The site on this alpha/beta hydrolase family protein from Legionella spiritensis posed a mixed chemical problem. A binder had to satisfy the backbone of an exposed strand, cover a helix with small side chains, and accommodate scattered acidic groups that are costly to strip of water. All structures and binding effects described here were computed, not measured, and may be mistaken.

Target sequence: MKKKAVLVIAPIMPDSSEMAGIAASLSFLTPFCDLELLDPLTVIDQSLPDTAYYEAWQQQIADYSGQYDAFIGFAFGGVILQQCFSVLENYSRPVLLLSAPTFADETLSRTLRQVVTCCEADQLEQGLSLLYRHVYHPNPQPFSDWSSLDRPDAKKRMITGLRRVLATDSSAIVRSTTHPHLHLIGACSDLVNANNVIPPATGKLVIVPKASMRVLQDNPSFCKPLIQEVLCGET

Starting minibinder, 85 residues: MLSLRLSPEARRVIHRGLRRLSDRASELGGELEVGLRIPSPEDAYAKLRFTLGGRTYRIRADLDERSLEEAIREMERIREEVARR

Predicted structure:
Amino acid sequence: MKKKAVLVIAPIMPDSSEMAGIAASLSFLTPFCDLELLDPLTVIDQSLPDTAYYEAWQQQIADYSGQYDAFIGFAFGGVILQQCFSVLENYSRPVLLLSAPTFADETLSRTLRQVVTCCEADQLEQGLSLLYRHVYHPNPQPFSDWSSLDRPDAKKRMITGLRRVLATDSSAIVRSTTHPHLHLIGACSDLVNANNVIPPATGKLVIVPKASMRVLQDNPSFCKPLIQEVLCGET
Amino acid sequence: MLSLRLSPEARRVIHRGLRRLSDRASELGGELEVGLRIPSPEDAYAKLRFTLGGRTYRIRADLDERSLEEAIREMERIREEVARR
Repeated sequence: MKKKAVLVIAPIMPDSSEMAGIAASLSFLTPFCDLELLDPLTVIDQSLPDTAYYEAWQQQIADYSGQYDAFIGFAFGGVILQQCFSVLENYSRPVLLLSAPTFADETLSRTLRQVVTCCEADQLEQGLSLLYRHVYHPNPQPFSDWSSLDRPDAKKRMITGLRRVLATDSSAIVRSTTHPHLHLIGACSDLVNANNVIPPATGKLVIVPKASMRVLQDNPSFCKPLIQEVLCGET
Repeated sequence: MLSLRLSPEARRVIHRGLRRLSDRASELGGELEVGLRIPSPEDAYAKLRFTLGGRTYRIRADLDERSLEEAIREMERIREEVARR
């Protein structure tokens, strides 16, 4: 049986190598899917104005729609996919969003601006700690050793990436799109929740019980059958 | 179980190698798109797109130190080719 080719667009991370943790959480799909993870901060020039930036992504997603059978977007990766629904509608590819804000509400904006401020003030580790405390909430944040980061590059990645999230509002697109998609958000998540997500007009928004923003890592037994059904059609 | 490629040691090799690739791409005046392809839990590799001089070059590297070093050398050869034009 031919495996489906699935493109996974990763969240904003201080280093591309952090995708290894996402790869681990998705390994249950490898019997059914040929997975490719993509670091979105390395694809389109982050210095572009918002309109040009998302036009470039739309062109890129059109090219990918000829190569891949389905798309997954984690957080910022899901922000990108929401901005690309006008293109995705042409190709009938399944789309899965994981903890992707549709817009930055007051609470999300306040937190992300604090992280950006820390990074701008050369307090990278403090900014990352603040961000991951919220990403893991209500669970304890694990220890992270960031001593191997290229600090100038990591700061640039975090600042430019998070500012993009702060400036992006996909509400009109998500309300109007007919493209079916599944969106999973954590019941306990304090960054991405019902206050900043617009439910799919076609498809489902599913609240994952007992989960932080990290829905797949926190409640895999709940998430896995839903994800497998969308991507593989098995149930 | 879980893939041996995702052990702490494997993660350190990937982290160091990708950082070196990214640093080298920048030193050569280019940009590097970074992806990971996972056809199975036991078989993962880097799928890289190196853009220099307005052209994009595709590079595959297995997730070991030798293959990642070879990817660096391939970028250097591309720089030489672009410089001759």

In the starting model, Val34, Leu36 and Ile38 of the binder's first strand made backbone hydrogen bonds with target Asp39, Leu37 and Leu35, while its first helix lay against target Ser17 and Ala20. Each mutant was made from the running best, initially this design, and all substitutions were in the binder.

## Mutant 1

Under Lys47Met, predicted binding was essentially unaffected. Methionine gave up this second-strand lysine's salt bridge to target Glu36, while binder Arg37 lost its bridge to target Asp34 and packed against Glu36. The lysine's bridge seemed dispensable, but the substitution was not kept.

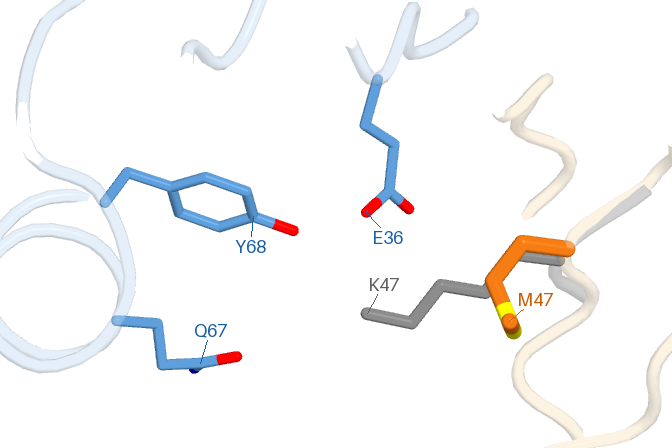
Lys47Met near target Glu36, Gln67 and Tyr68, with the old side chain gray, the new one orange and target residues blue. Each close-up shows one of several predicted models, with close polar atoms joined by dashes; the text follows the consensus of the predictions, so the two can differ.

## Mutant 2

Introducing Arg19Tyr and Pro39Phe brought a steep decline in predicted binding. Arg19, on the first helix, had grazed target Ser148 to Asp150, and Pro39, on the first strand, had made a backbone hydrogen bond to target Lys3. The mutant could not be placed reliably, and neither aromatic group could be blamed alone.

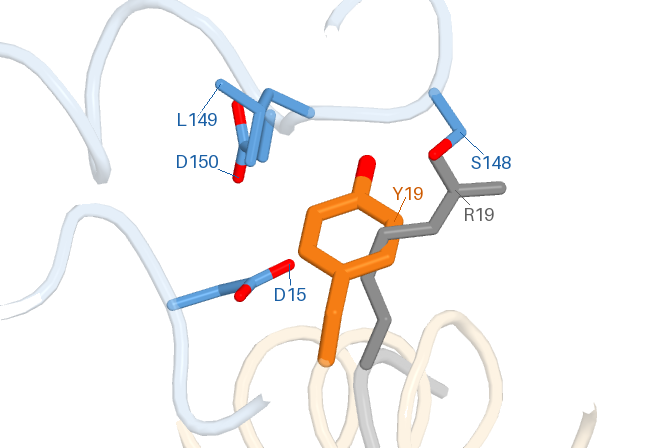
Arg19Tyr near target Asp15, Ser148, Leu149 and Asp150.

## Mutant 3

Modelling placed Arg11Phe with Leu36His far below the running best. Helical Arg11 had rested on target Ala20, and Leu36 on target Met19. No dependable pose emerged. A polar histidine may have suited methionine poorly, but its effect was not isolated.

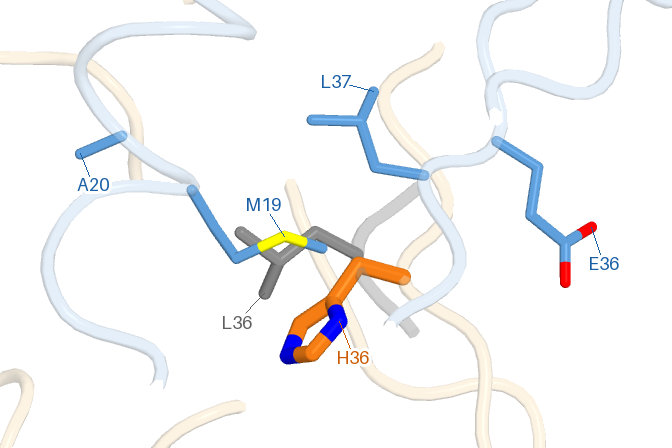
Leu36His near target Met19, Ala20, Glu36 and Leu37.

## Mutant 4

Leu2Ser and Lys47His were made together, with no real change in predicted binding, and neither was kept. Loop position 2 still only brushed target Ser27. Histidine replaced the salt bridge to target Glu36 with a hydrogen bond, amid gains and losses elsewhere, again suggesting that position 47 was tolerant.

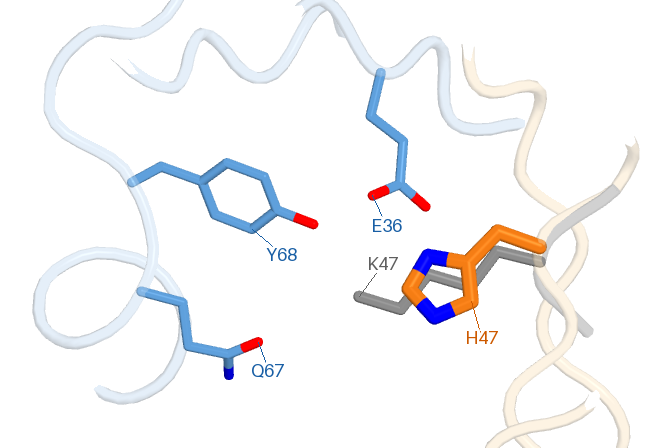
Lys47His near target Glu36, Gln67 and Tyr68.

## Mutant 5

The computed effect of Arg37Tyr with Ile38Asn was strongly negative. On the first strand, Arg37 had formed a salt bridge with target Asp34, and Ile38 had packed against target Ala23 and Leu37. The mutant's position was uncertain, and losing either the charge or the nonpolar surface could have been responsible.

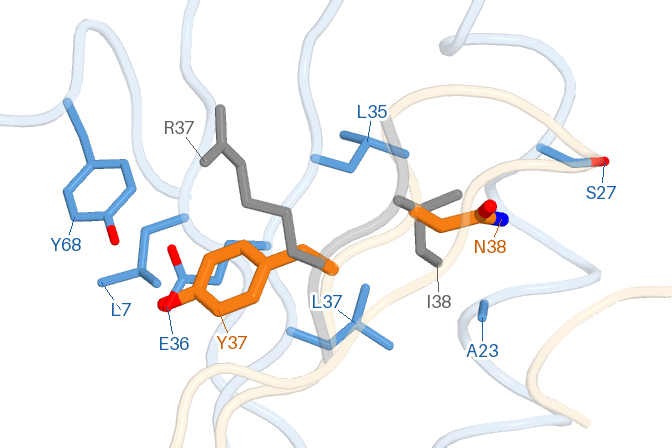
Arg37Tyr and Ile38Asn laid onto the earlier pose, near target Ala23, Leu35, Glu36 and Leu37.

## Mutant 6

Under Leu36Asn, the modelled interaction was heavily disfavoured. Leucine had covered target Met19 while its backbone paired with target Leu37, whereas asparagine yielded no trustworthy complex. Since asparagine can make the same backbone bonds, the hydrophobic side chain was probably what mattered.

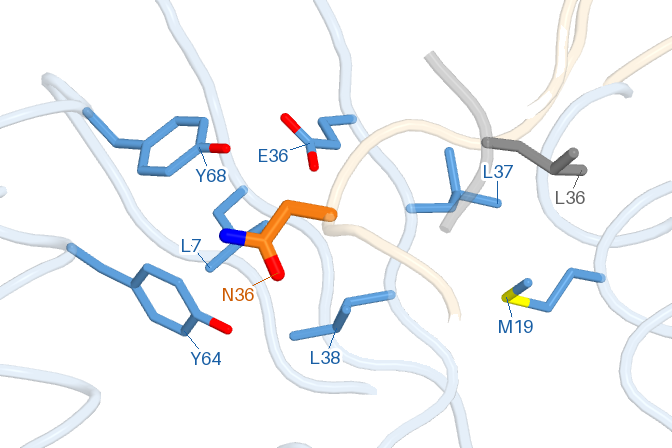
Leu36Asn laid onto the earlier pose, near target Met19, Leu37 and Leu38.

## Mutant 7

Introducing Leu32Ala gave a decline in predicted binding. This first-strand leucine had only skimmed target Thr42, yet shortening it left the pose unresolved. So slight a contact did not explain the loss.

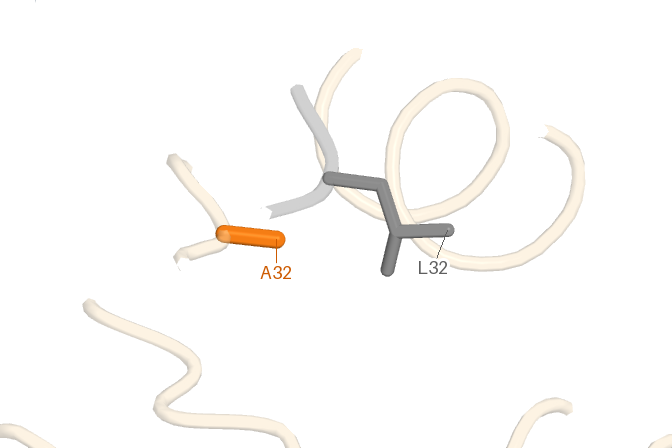
Leu32Ala, with no target residue close enough to be drawn.

## Mutant 8

Glu33Leu with Arg49Ile was predicted to fall far below the running best. Glu33 had lain against target Val43, and second-strand Arg49 had just reached target Tyr64 and Gln67. With both charges replaced by hydrocarbon, no reliable arrangement was found, and the cause remained unclear.

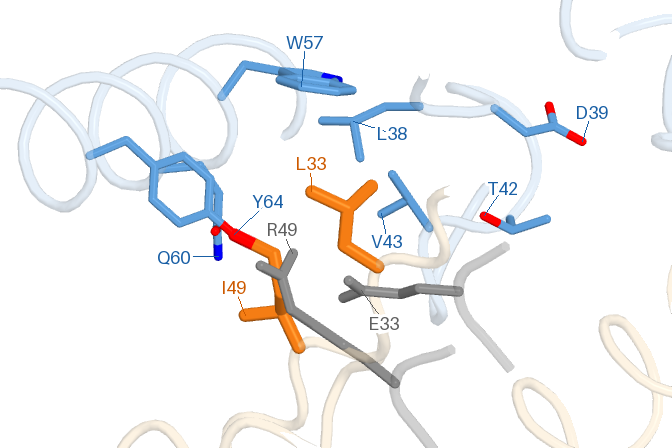
Glu33Leu and Arg49Ile near target Leu38, Val43, Gln60 and Tyr64.

## Mutant 9

The binder received Pro39Asn, and the predicted outcome was an improvement. The backbone hydrogen bond to target Lys3 gave way to glancing contacts with target Lys3, Thr30 and Asp34. These did not account for the gain, although removing proline may have relaxed the strand's end. This mutant became the running best.

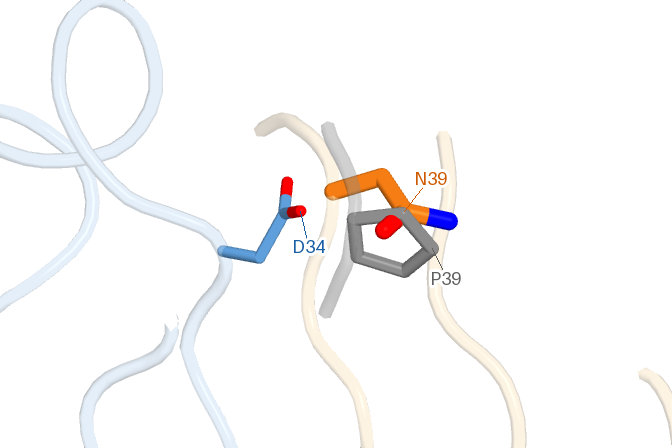
Pro39Asn near target Asp34.

## Mutant 10

The predicted effect of Glu33Arg with Ile38Asp was sharply negative. Glu33 had packed against target Leu38 and Val43, and Ile38 against target Ala23 and Leu35. The mutant had no convincing pose. Aspartate in a nonpolar patch was a plausible cause, though not tested alone.

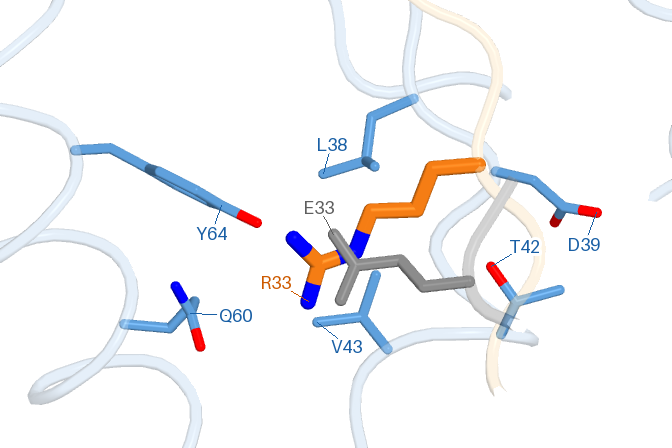
Glu33Arg laid onto the earlier pose, near target Leu38, Asp39 and Val43.

## Mutant 11

With Leu2Val and Leu36Glu, the computed interaction was strongly disfavoured. Leu2 had made no lasting target contact, whereas Leu36 had sat on target Met19. The binder could not be positioned with confidence, as with the other polar replacements at position 36.

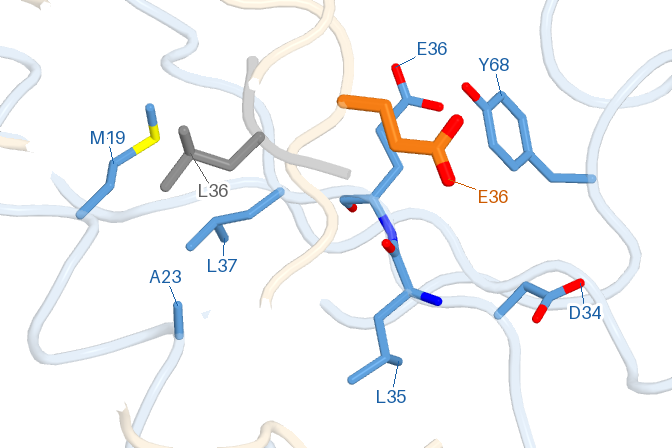
Leu36Glu laid onto the earlier pose, near target Met19, Ala23 and Leu37.

## Mutant 12

Introducing Ser40Lys lowered predicted binding. At the end of the first strand, serine and lysine alike made only marginal contact with target Thr30, so the contacts offered no explanation.

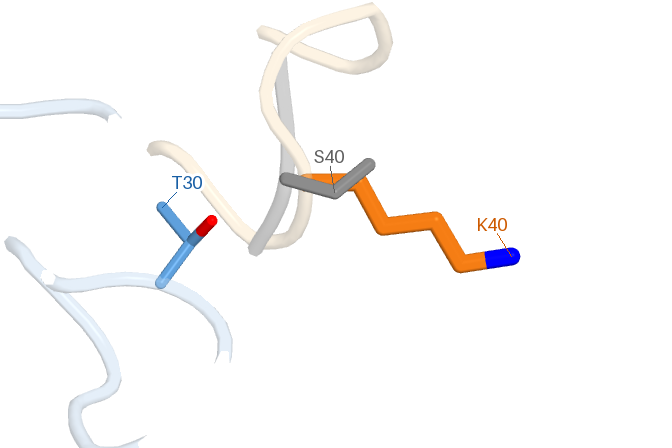
Ser40Lys near target Thr30.

## Mutant 13

Modelling put Leu32Phe with Asn39Glu far beneath the running best. Leu32 had lightly touched target Thr42, and Asn39 target Lys3, Thr30 and Asp34. Glutamate might have been repelled by Asp34, but no credible pose was obtained and the phenylalanine could also have contributed.

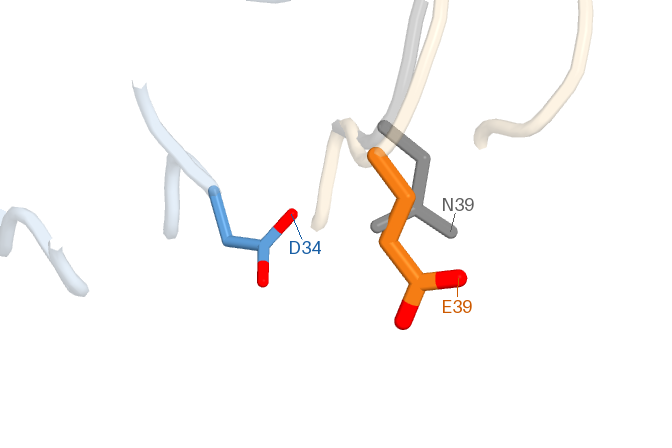
Asn39Glu near target Asp34.

## Mutant 14

Arg11Asn was made in the first helix, and the result was a large predicted decline. Arg11 had no persistent target contact in the running best, and the mutant's placement was unreliable, leaving the loss unexplained by contacts. Asparagine's low helix propensity was one possible reason.

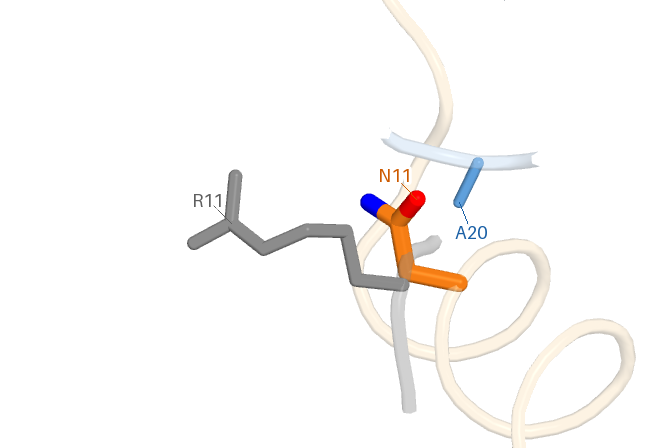
Arg11Asn near target Ala20.

## Mutant 15

The modelled effect of Glu31Arg with Ile38Val was positive. On the first strand, Arg31 brushed target Thr42, where glutamate had made no steady contact. Val38 no longer packed against target Ala23 but kept its packing and backbone pairing with target Leu35. Binder Arg11 and Arg12 gained salt bridges to target Glu18 and Asp145, respectively. The charge reversal may have suited this acidic surface, though neither substitution was isolated. Both were carried forward.

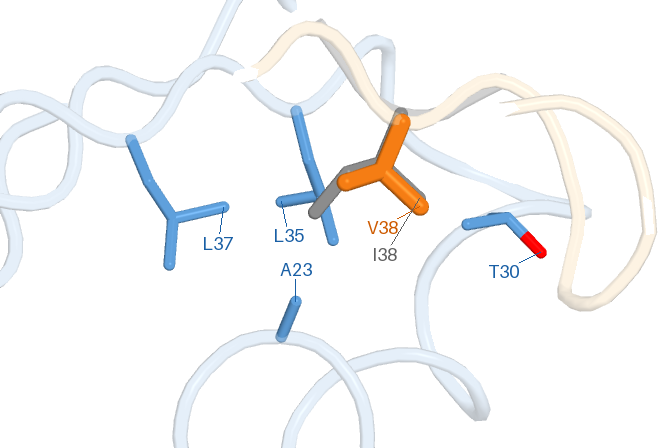
Ile38Val near target Ala23, Thr30, Leu35 and Leu37.

## Mutant 16

Under Arg19Val and Leu32Gln, predicted binding was greatly weakened. Arg19 had by then formed a salt bridge with target Asp150, whereas valine rested on target Asp15. Gln32 made fuller contact with target Thr42 than leucine had. Binder Arg37 gained a bridge to target Glu36, but Arg11 and Arg12 lost theirs, suggesting poorer charge pairing overall.

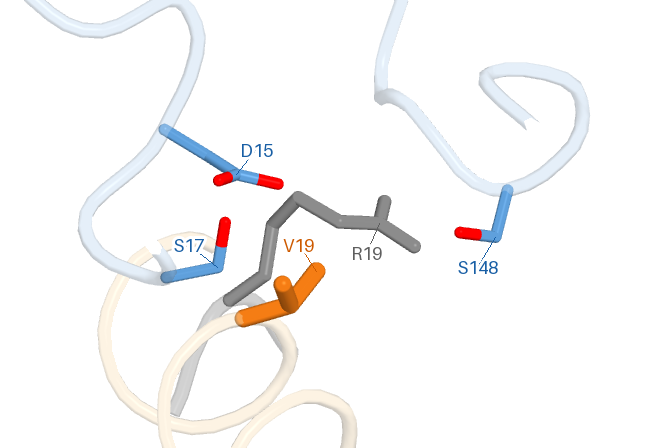
Arg19Val near target Asp15, Ser17 and Ser148, with the old binder laid onto the new pose.

## Mutant 17

Introducing Ser7Val produced a large improvement in predicted binding. Serine, at the start of the first helix, had made no stable target contact, while valine packed against target Ala20 and Gly21. Such small residues probably left room for a compact hydrophobic group. Among other shifts, binder Ile14 met target Ser17 and binder His15 hydrogen-bonded to the backbone of target Ser148, although binder Arg12 lost its bridge. This mutant became the running best.

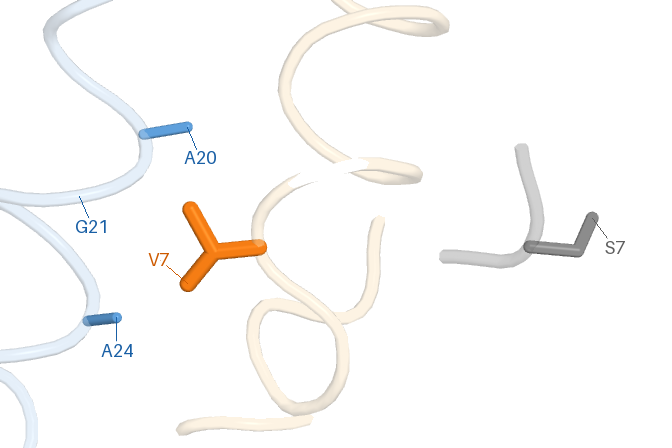
Ser7Val near target Ala20, Gly21 and Ala24, with the old binder laid onto the new pose.

## Mutant 18

Pro41Tyr with Arg49Trp was computed to lie far below the running best. Tyrosine kept the loop's contact with target Ser27 and added target Ala24. Tryptophan exchanged faint contacts with target Gln60, Tyr64 and Gln67 for packing against target Leu38. The added packing did not explain the decline.

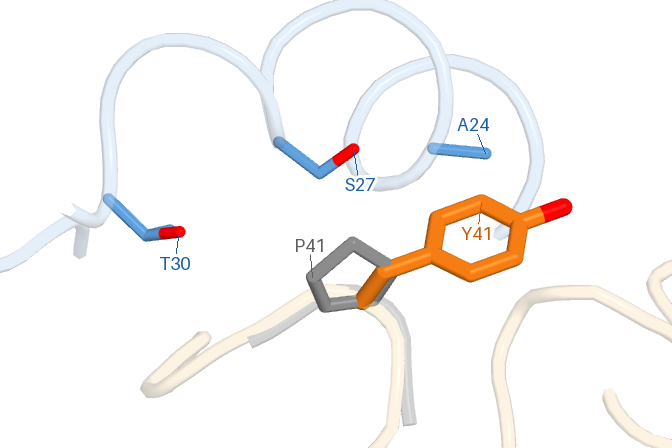
Pro41Tyr near target Ala24, Ser27 and Thr30.

## What the target wanted

The overall best was mutant 17, carrying Ser7Val, Glu31Arg, Ile38Val and Pro39Asn. Its interface was confidently modelled, and its predicted binding was far better than the starting design's.

Final sequence: MLSLRLVPEARRVIHRGLRRLSDRASELGGRLEVGLRVNSPEDAYAKLRFTLGGRTYRIRADLDERSLEEAIREMERIREEVARR

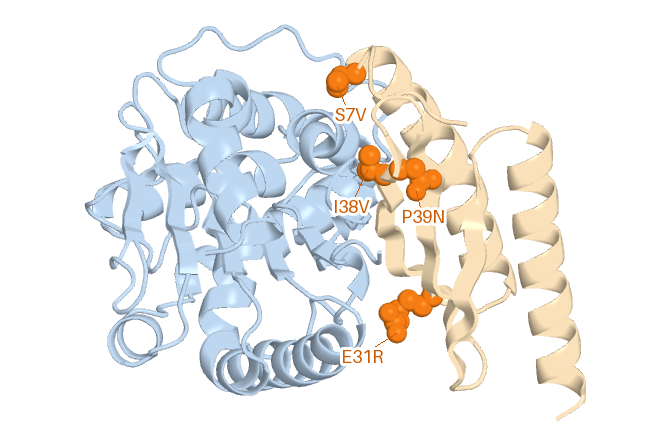
The final complex, with the target pale blue, the binder pale orange and side chains that differ from the start as orange spheres.

The predictions favoured a binder strand paired to the target backbone through positions 34, 36 and 38, with leucine at 36 against target Met19 and valine or isoleucine at 38 against target Leu35. On the binder helix, they favoured valine at 7 over target Ala20 and Gly21, the clearest single gain, and arginines at 11 and 19 facing target Glu18 and Asp150. Binder Arg37 bridged target Asp34 and Glu36, asparagine was preferred to proline at 39, and position 47 tolerated methionine or histidine.

The predictions argued against a polar residue at binder position 36, and against Arg11Asn, Leu32Ala and Ser40Lys. Polar residues at 38 and aromatic residues at 11, 19, 32, 37, 39, 41 or 49 also warranted caution, although each appeared only in double mutants.